# Tuning a minibinder against TsaE, mutation by mutation

The binder covered a surface of TsaE built from short helices and adjoining loops, where greasy side chains lay among acidic ones and exposed backbone. This target, the tRNA threonylcarbamoyladenosine biosynthesis protein from the Bacteroidota/Chlorobiota group, was met by two helices of an 81-residue minibinder.

Target sequence: MKFKNISESDYIKLFDLIQKKDKSLKIFLFSGKVGSGKTTMIKSFTNKLSVNNNTSSPTFNIVNEYKDDDKKSIYHFDLYRLKSINDLVEIGFGEYINSGNYCFIEWPEIAYSFFVDKYISINISINSKNSRDIDITFH

Starting binder: MSREEEAGEAAVEALARNPNSARVHKSVEVIMRNMRRRDRAVFEEYLERLRALKRDFEGRGEDYRFAAEQLREVIDRLERQ

Backbone model:
Amino acid sequence: MKFKNISESDYIKLFDLIQKKDKSLKIFLFSGKVGSGKTTMIKSFTNKLSVNNNTSSPTFNIVNEYKDDDKKSIYHFDLYRLKSINDLVEIGFGEYINSGNYCFIEWPEIAYSFFVDKYISINISINSKNSRDIDITFH
Amino acid sequence: MSREEEAGEAAVEALARNPNSARVHKSVEVIMRNMRRRDRAVFEEYLERLRALKRDFEGRGEDYRFAAEQLREVIDRLERQ
Repeated sequence: MKFKNISESDYIKLFDLIQKKDKSLKIFLFSGKVGSGKTTMIKSFTNKLSVNNNTSSPTFNIVNEYKDDDKKSIYHFDLYRLKSINDLVEIGFGEYINSGNYCFIEWPEIAYSFFVDKYISINISINSKNSRDIDITFH
Repeated sequence: MSREEEAGEAAVEALARNPNSARVHKSVEVIMRNMRRRDRAVFEEYLERLRALKRDFEGRGEDYRFAAEQLREVIDRLERQ
């Protein structure tokens, strides 16, 4: 699914479309250059799942944990600073992605060996200062 | 080295360093399942590496009994599917 000239106010609509197509998919991989808005889109999706959460991008932490309205975990990973897949294996990344909880993953490329199906890839391309092109792929 | 071989080496190394970590065993199982779907020849190579590691754990005595049992269960699940 390809969407052109998307603004931040439209991100919740993208989440709704994804859930309408397959609500069972919990693994979201976010690709895009620095400043493309990956964290901003993740905040929009987590706010849809929890009215009062305080979502922030992980800094120097690999994973942040939040709670949805039903007290289920939401995991936000930022893999930008990882140097090898060994770090993922040793923190037990497989448990997180098999937990049945939402996992929103920035910079997922180092982790691709963990994914083969049942995930969503979202590529965010900067179109202009306030506009993005979004490519959503179901796997 | 291919991406699947890199993941396989990471899996074997992580188990050797953390033999009693259930979360490491789980991550290894995920990597191996995906490897089987992507590259069967590499999967068979690393499955044999895991069998060798299990035998090593079995030979090391009581401190490795949990590690050997968990790895045996992982190997059994991988062979069934």

The binder's first helix lay by target N86 and V89, while its second ran from target E90 and E95 across F114 to D117. Each trial was compared with the baseline, the best design up to that point. All structures and binding changes here were computed, and none was measured.

## Trial 1: R to Q at position 37

Our model estimated that R to Q at position 37 left binding about the same. On the second helix, R37 had rested against target V116 and formed a salt bridge with D117. Glutamine kept only the V116 contact, and binder K26 lost touch with target N98. The salt bridge seemed dispensable, and the baseline stayed.

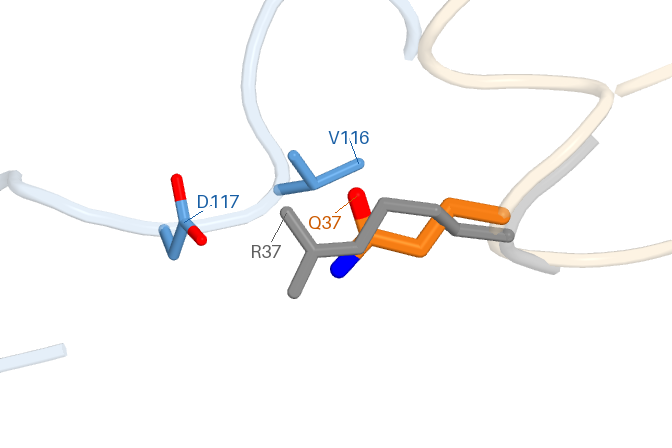
R to Q at position 37 near target V116 and D117, with the old side chain gray, the new one orange and target residues blue. The close-ups each come from a single predicted structure, whose polar contacts are dashed; the text counts only contacts that most of the models share.

## Trial 2: E to F at position 6, N to D at position 18

Together, these mutations were likely a setback. E6 in the first helix had only grazed target I85, and N18 in the following loop had grazed target E90. The variant could not be placed reliably and was dropped. Aspartate may have repelled E90, but the two mutations could not be judged separately.

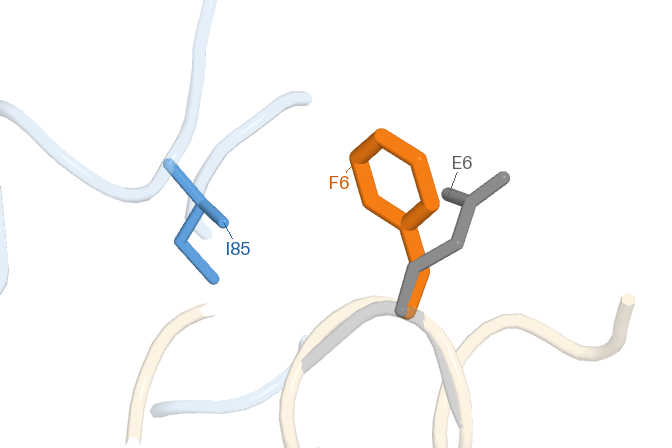
E to F at position 6, beside target I85.

## Trial 3: S to W at position 27

The predicted outcome of S to W at position 27 was a large loss of binding. This second-helix serine had nestled against target V89 and F114 and hydrogen-bonded to the backbone of F93 and G94. With tryptophan, no dependable binding arrangement emerged. Its bulky rings probably could not fit a space suited to a small hydroxyl, so serine stayed.

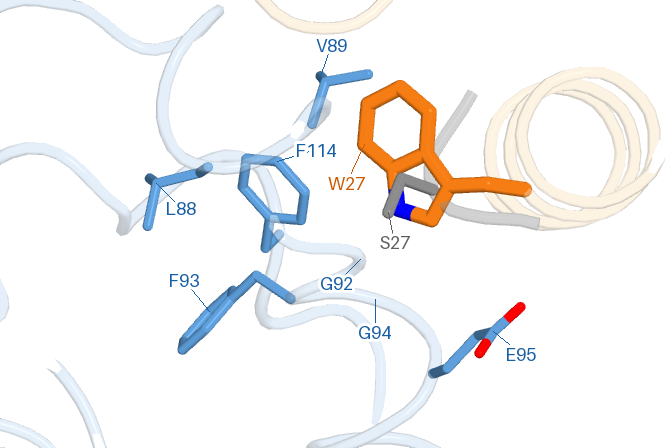
S to W at position 27, among target V89, F93, G94 and F114.

## Trial 4: R to M at position 3, N to H at position 18

Against the baseline, this pair held the advantage in predicted binding. Near the start of the first helix, R3 had hardly reached target Y112 and S113, whereas methionine settled against both. In the loop, histidine made fuller contact with target E90 than asparagine had. Methionine's flexible, nonpolar chain suits an aromatic neighbor, and histidine can pair with an acid, so either could have helped. Both entered the baseline.

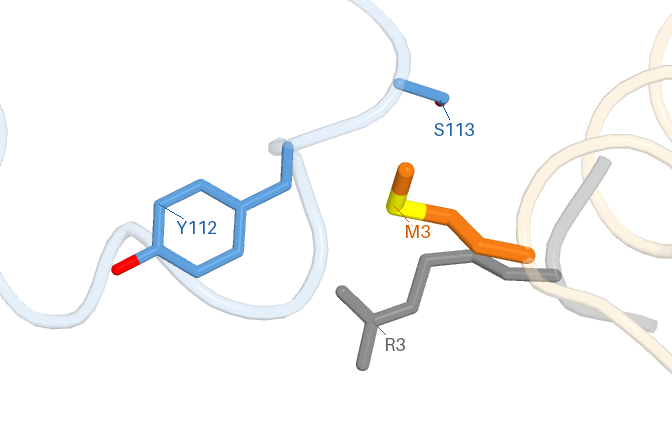
R to M at position 3, with target Y112 and S113.

## Trial 5: R to Q at position 38

R to Q at position 38 was flagged as a possible loss of computed affinity. From the second helix, R38 had hydrogen-bonded to the backbone of target Y112 and F115 and touched V116. Glutamine held no lasting contact, and although new contacts appeared elsewhere, binder N34 lost its bond to the target F114 backbone. Arginine's reach and hydrogen-bond donors probably mattered, and it was retained.

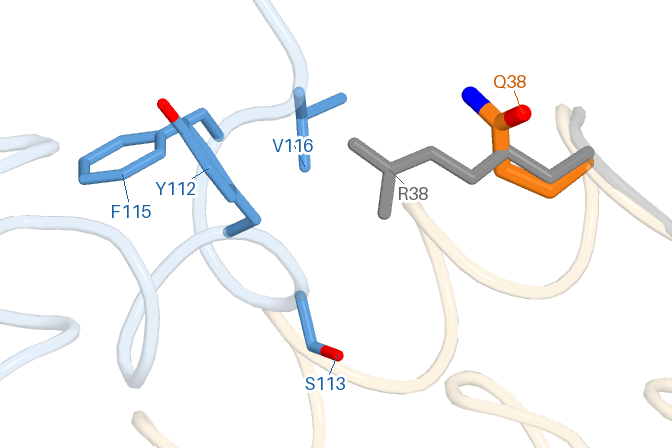
R to Q at position 38, near target Y112, F115 and V116.

## Trial 6: R to D at position 37

The model estimated that R to D at position 37 diminished binding. Aspartate lost the salt bridge to target D117 and scarcely reached V116. Since glutamine had given up that bridge harmlessly, the likelier causes were a negative charge near D117 and a side chain too short to cover V116. The baseline was unchanged.

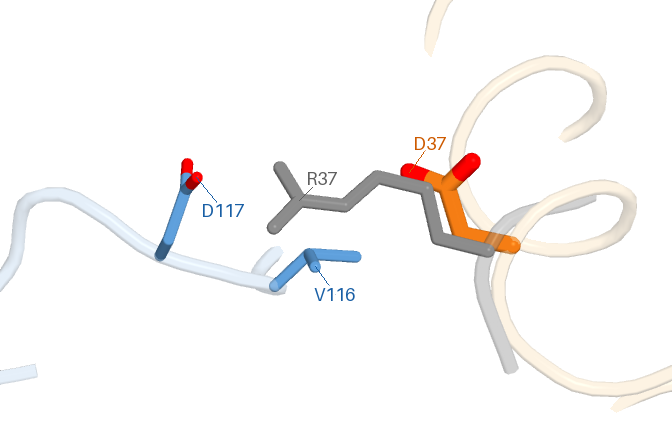
R to D at position 37, next to target V116 and D117.

## Trial 7: V to T at position 24

V to T at position 24 was likely a step backward. This second-helix valine had lightly brushed target V89 and E90, while threonine brushed only V89. Binder A10 gained contact with target I85. These small shifts explained little, though swapping a methyl for a hydroxyl may have been unfavorable beside the greasy V89. Valine stayed.

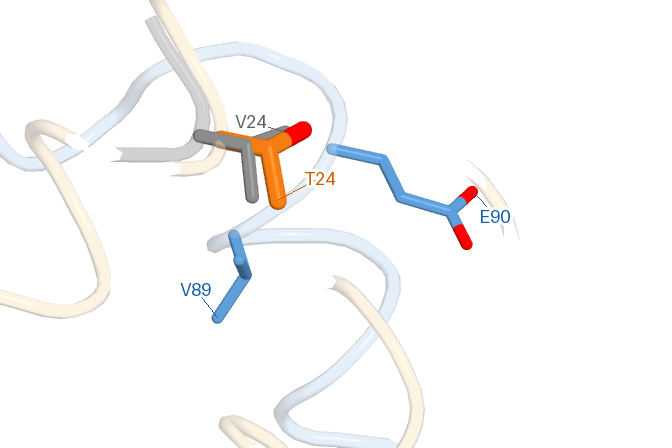
V to T at position 24, with target V89 and E90.

## Trial 8: A to V at position 14

For modelled engagement of the target, A to V at position 14 brought a large improvement. The first-helix alanine had touched only target V89, but valine also reached N86 and E90. Nearby, binder A10 closed against target I85, and binder V24 against E90. The added methyl groups apparently filled spare room without crowding it. This variant became the baseline.

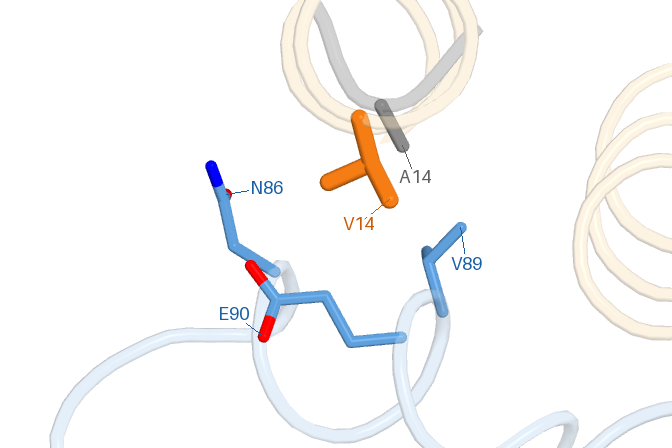
A to V at position 14, facing target N86, V89 and E90.

## Trial 9: R to K at position 37

In predicted binding, R to K at position 37 tied with the baseline. Lysine reproduced both the contact with target V116 and the salt bridge with D117. Together with the glutamine result, this suggested that the position accepted various long side chains, positive or neutral. Arginine remained.

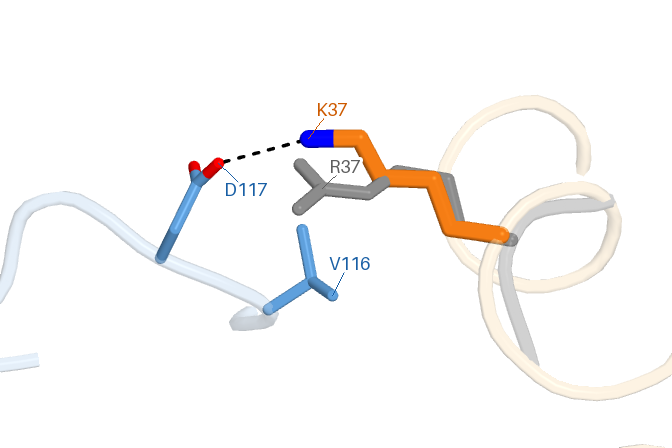
R to K at position 37, beside target V116 and D117.

## Trial 10: A to Q at position 10

The model flagged A to Q at position 10 as a possible large affinity loss. On the first helix, A10 had sat against target I85 and N86. Glutamine kept those contacts and added a hydrogen bond to the I85 backbone, but binder E13 lost its bond to target N86, and binder M3 left target S113. The longer side chain may have wedged the helix away, costing more than its new bond supplied. Alanine was kept.

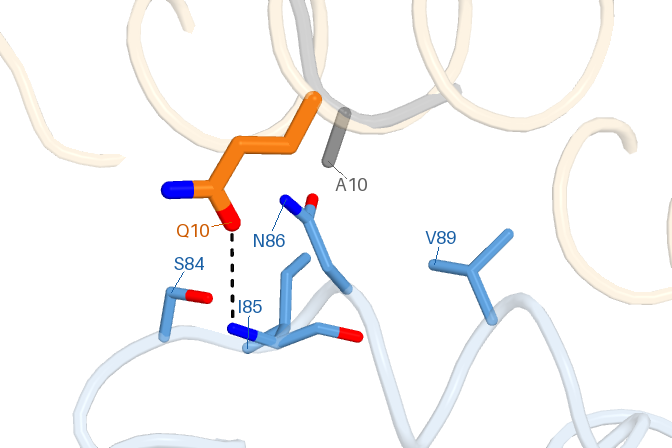
A to Q at position 10, near target I85, N86 and V89.

## Trial 11: R to Y at position 23, R to M at position 38

Our model estimated that this pair sharply diminished binding. Early in the second helix, R23 had lain against target G92, while R38 had bonded to the backbone of target Y112, S113 and F115. The variant had no trustworthy docked position and was discarded. Methionine cannot donate those bonds, which fit the earlier loss at position 38, but tyrosine could also have contributed.

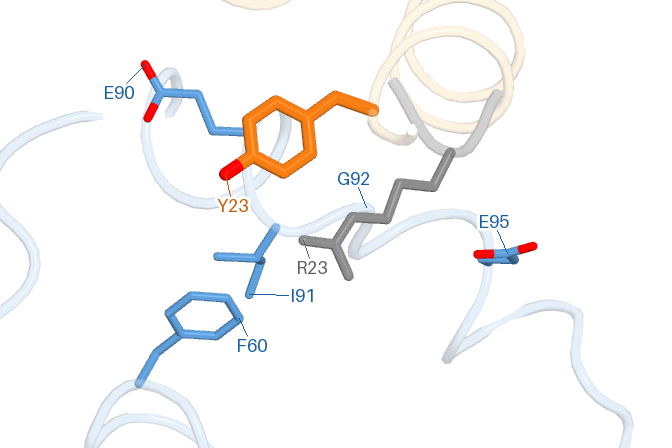
R to Y at position 23, with the variant laid onto the earlier design's pose near target I91, G92 and E95.

## Trial 12: M to L at position 3, S to V at position 27

These mutations were likely a major setback. M3 had contacted target Y112 and S113, and S27 had bonded to the backbone of target F93 and G94. The model found no convincing complex for the variant. Valine, like tryptophan, is larger than serine and lacks its hydroxyl, making it the stronger suspect, although leucine was never tested alone. Neither was adopted.

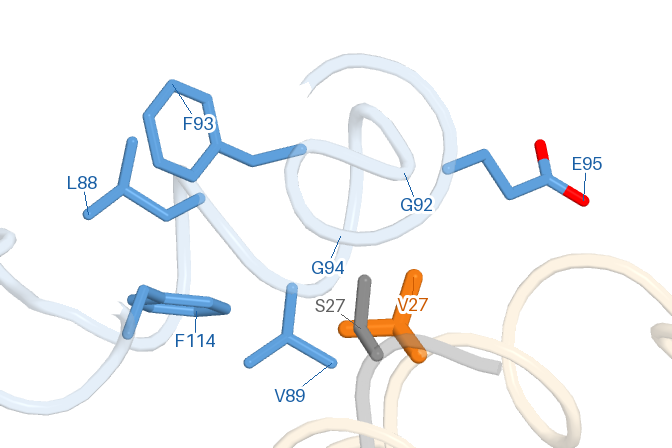
S to V at position 27, surrounded by target V89, F93, G94 and F114.

## Trial 13: V to L at position 24, N to L at position 34

The computed outcome of these two second-helix mutations was a large loss. V24 had touched target E90, and N34 had hydrogen-bonded to the backbone of target S113 and F114 while resting against V116. The variant's placement was too uncertain to interpret. Leucine at 34 could not replace the amide's bonds, and leucine at 24 may have been too bulky. The baseline stood.

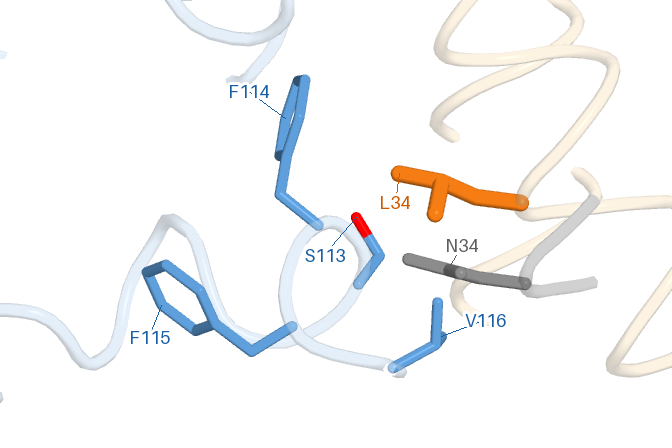
N to L at position 34, near target S113, F114 and V116.

## Trial 14: A to G at position 7

Set against the baseline, A to G at position 7 was a predicted tie. Both residues only skimmed target I85 and S113 from the first helix. The backbone of binder M3 gained a hydrogen bond to target S113, while binder R38 lost its bond to target Y112 and binder K26 left target N98. The methyl group seemed to matter little, and alanine stayed.

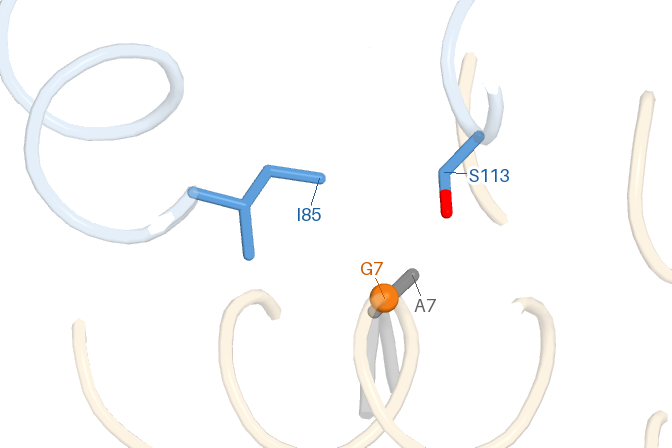
A to G at position 7, with target I85 and S113.

## Trial 15: A to M at position 7

A to M at position 7 drew a flag for a possible steep fall in computed affinity. Where alanine had made glancing contact, methionine pressed against target I85, S113 and F114. Meanwhile, binder M3 and R38 both lost their hold on target Y112, and binder V30 left target F114. Given that glycine was tolerated, the extra bulk probably displaced useful neighbors. The mutation was dropped.

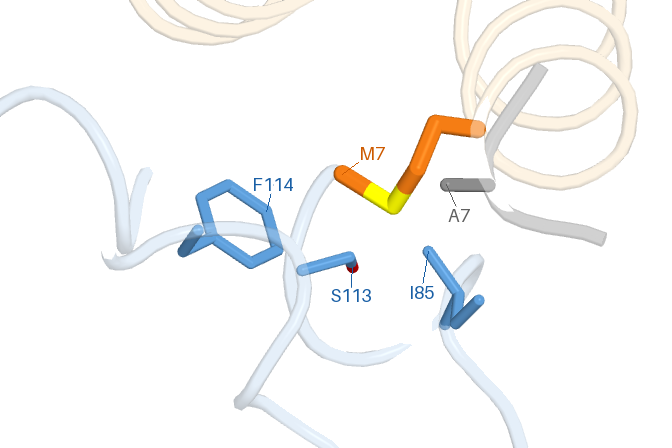
A to M at position 7, facing target I85, S113 and F114.

## Trial 16: I to L at position 31

The model estimated that I to L at position 31 boosted binding. Midway along the second helix, isoleucine had touched only target F114, whereas leucine reached I85 and S113 as well. The two are the same size, but leucine branches farther from the backbone, which probably fitted this largely nonpolar patch better. It joined the baseline.

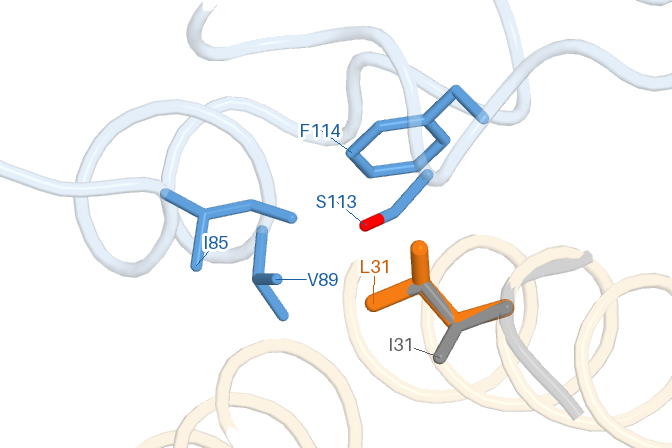
I to L at position 31, among target I85, V89, S113 and F114.

## Trial 17: R to M at position 17, R to K at position 23

This pair was likely a wash. At the end of the first helix, methionine gave up R17's salt bridge with target E90, but binder H18 gained a hydrogen bond to that acid. Lysine kept R23's contacts with target I91 and G92 and added E95. Gains and losses may have cancelled, and the baseline was kept.

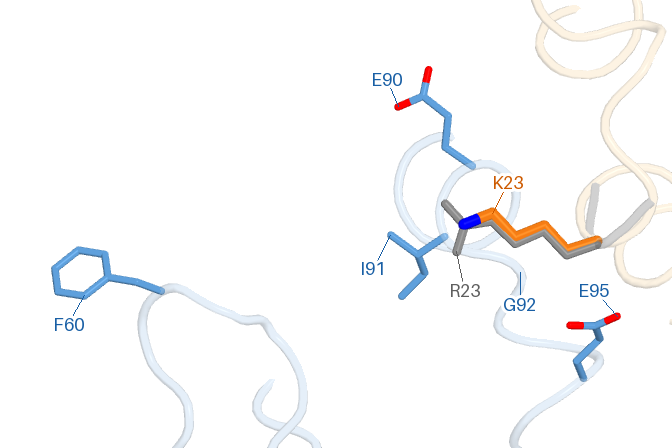
R to K at position 23, near target I91, G92 and E95.

## What this target wanted from a binder

The best design came from trial 16 and carried M3, V14, H18 and L31. Its interface was confidently modelled, and its predicted binding was far better than that of the starting design.

Final binder: MSMEEEAGEAAVEVLARHPNSARVHKSVEVLMRNMRRRDRAVFEEYLERLRALKRDFEGRGEDYRFAAEQLREVIDRLERQ

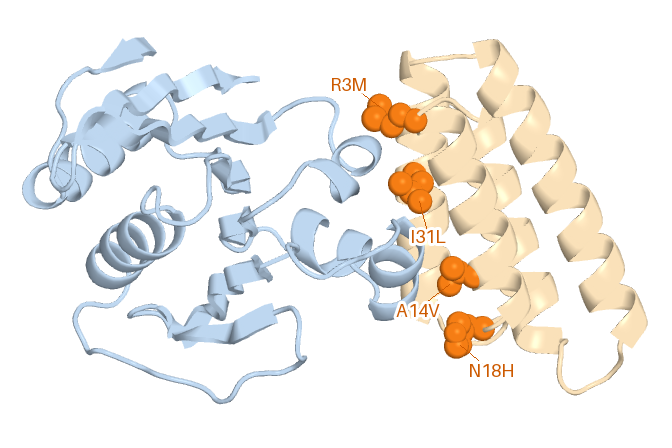
The final complex, with the target pale blue, the binder pale orange and side chains that differ from the start as orange spheres.

The predictions favored closely fitted nonpolar side chains: valine at binder position 14 against target V89, leucine at 31 against target I85 and F114, and valine over threonine at 24. Methionine at 3 by target Y112 and histidine at 18 by target E90 were favored as a pair.

They also favored keeping the polar residues that bonded to the target's backbone: binder S27 at F93 and G94, R38 at Y112 and F115, and probably N34 at S113 and F114, though it was never changed alone. Salt bridges seemed less important, with arginine, lysine and glutamine all acceptable at binder position 37.

The changes to avoid, according to the model, were added bulk at binder positions 7, 10 and 27, a shorter or nonpolar side chain at 38, and an acid at 37 facing target D117. New contacts were favored when they left the neighboring ones intact.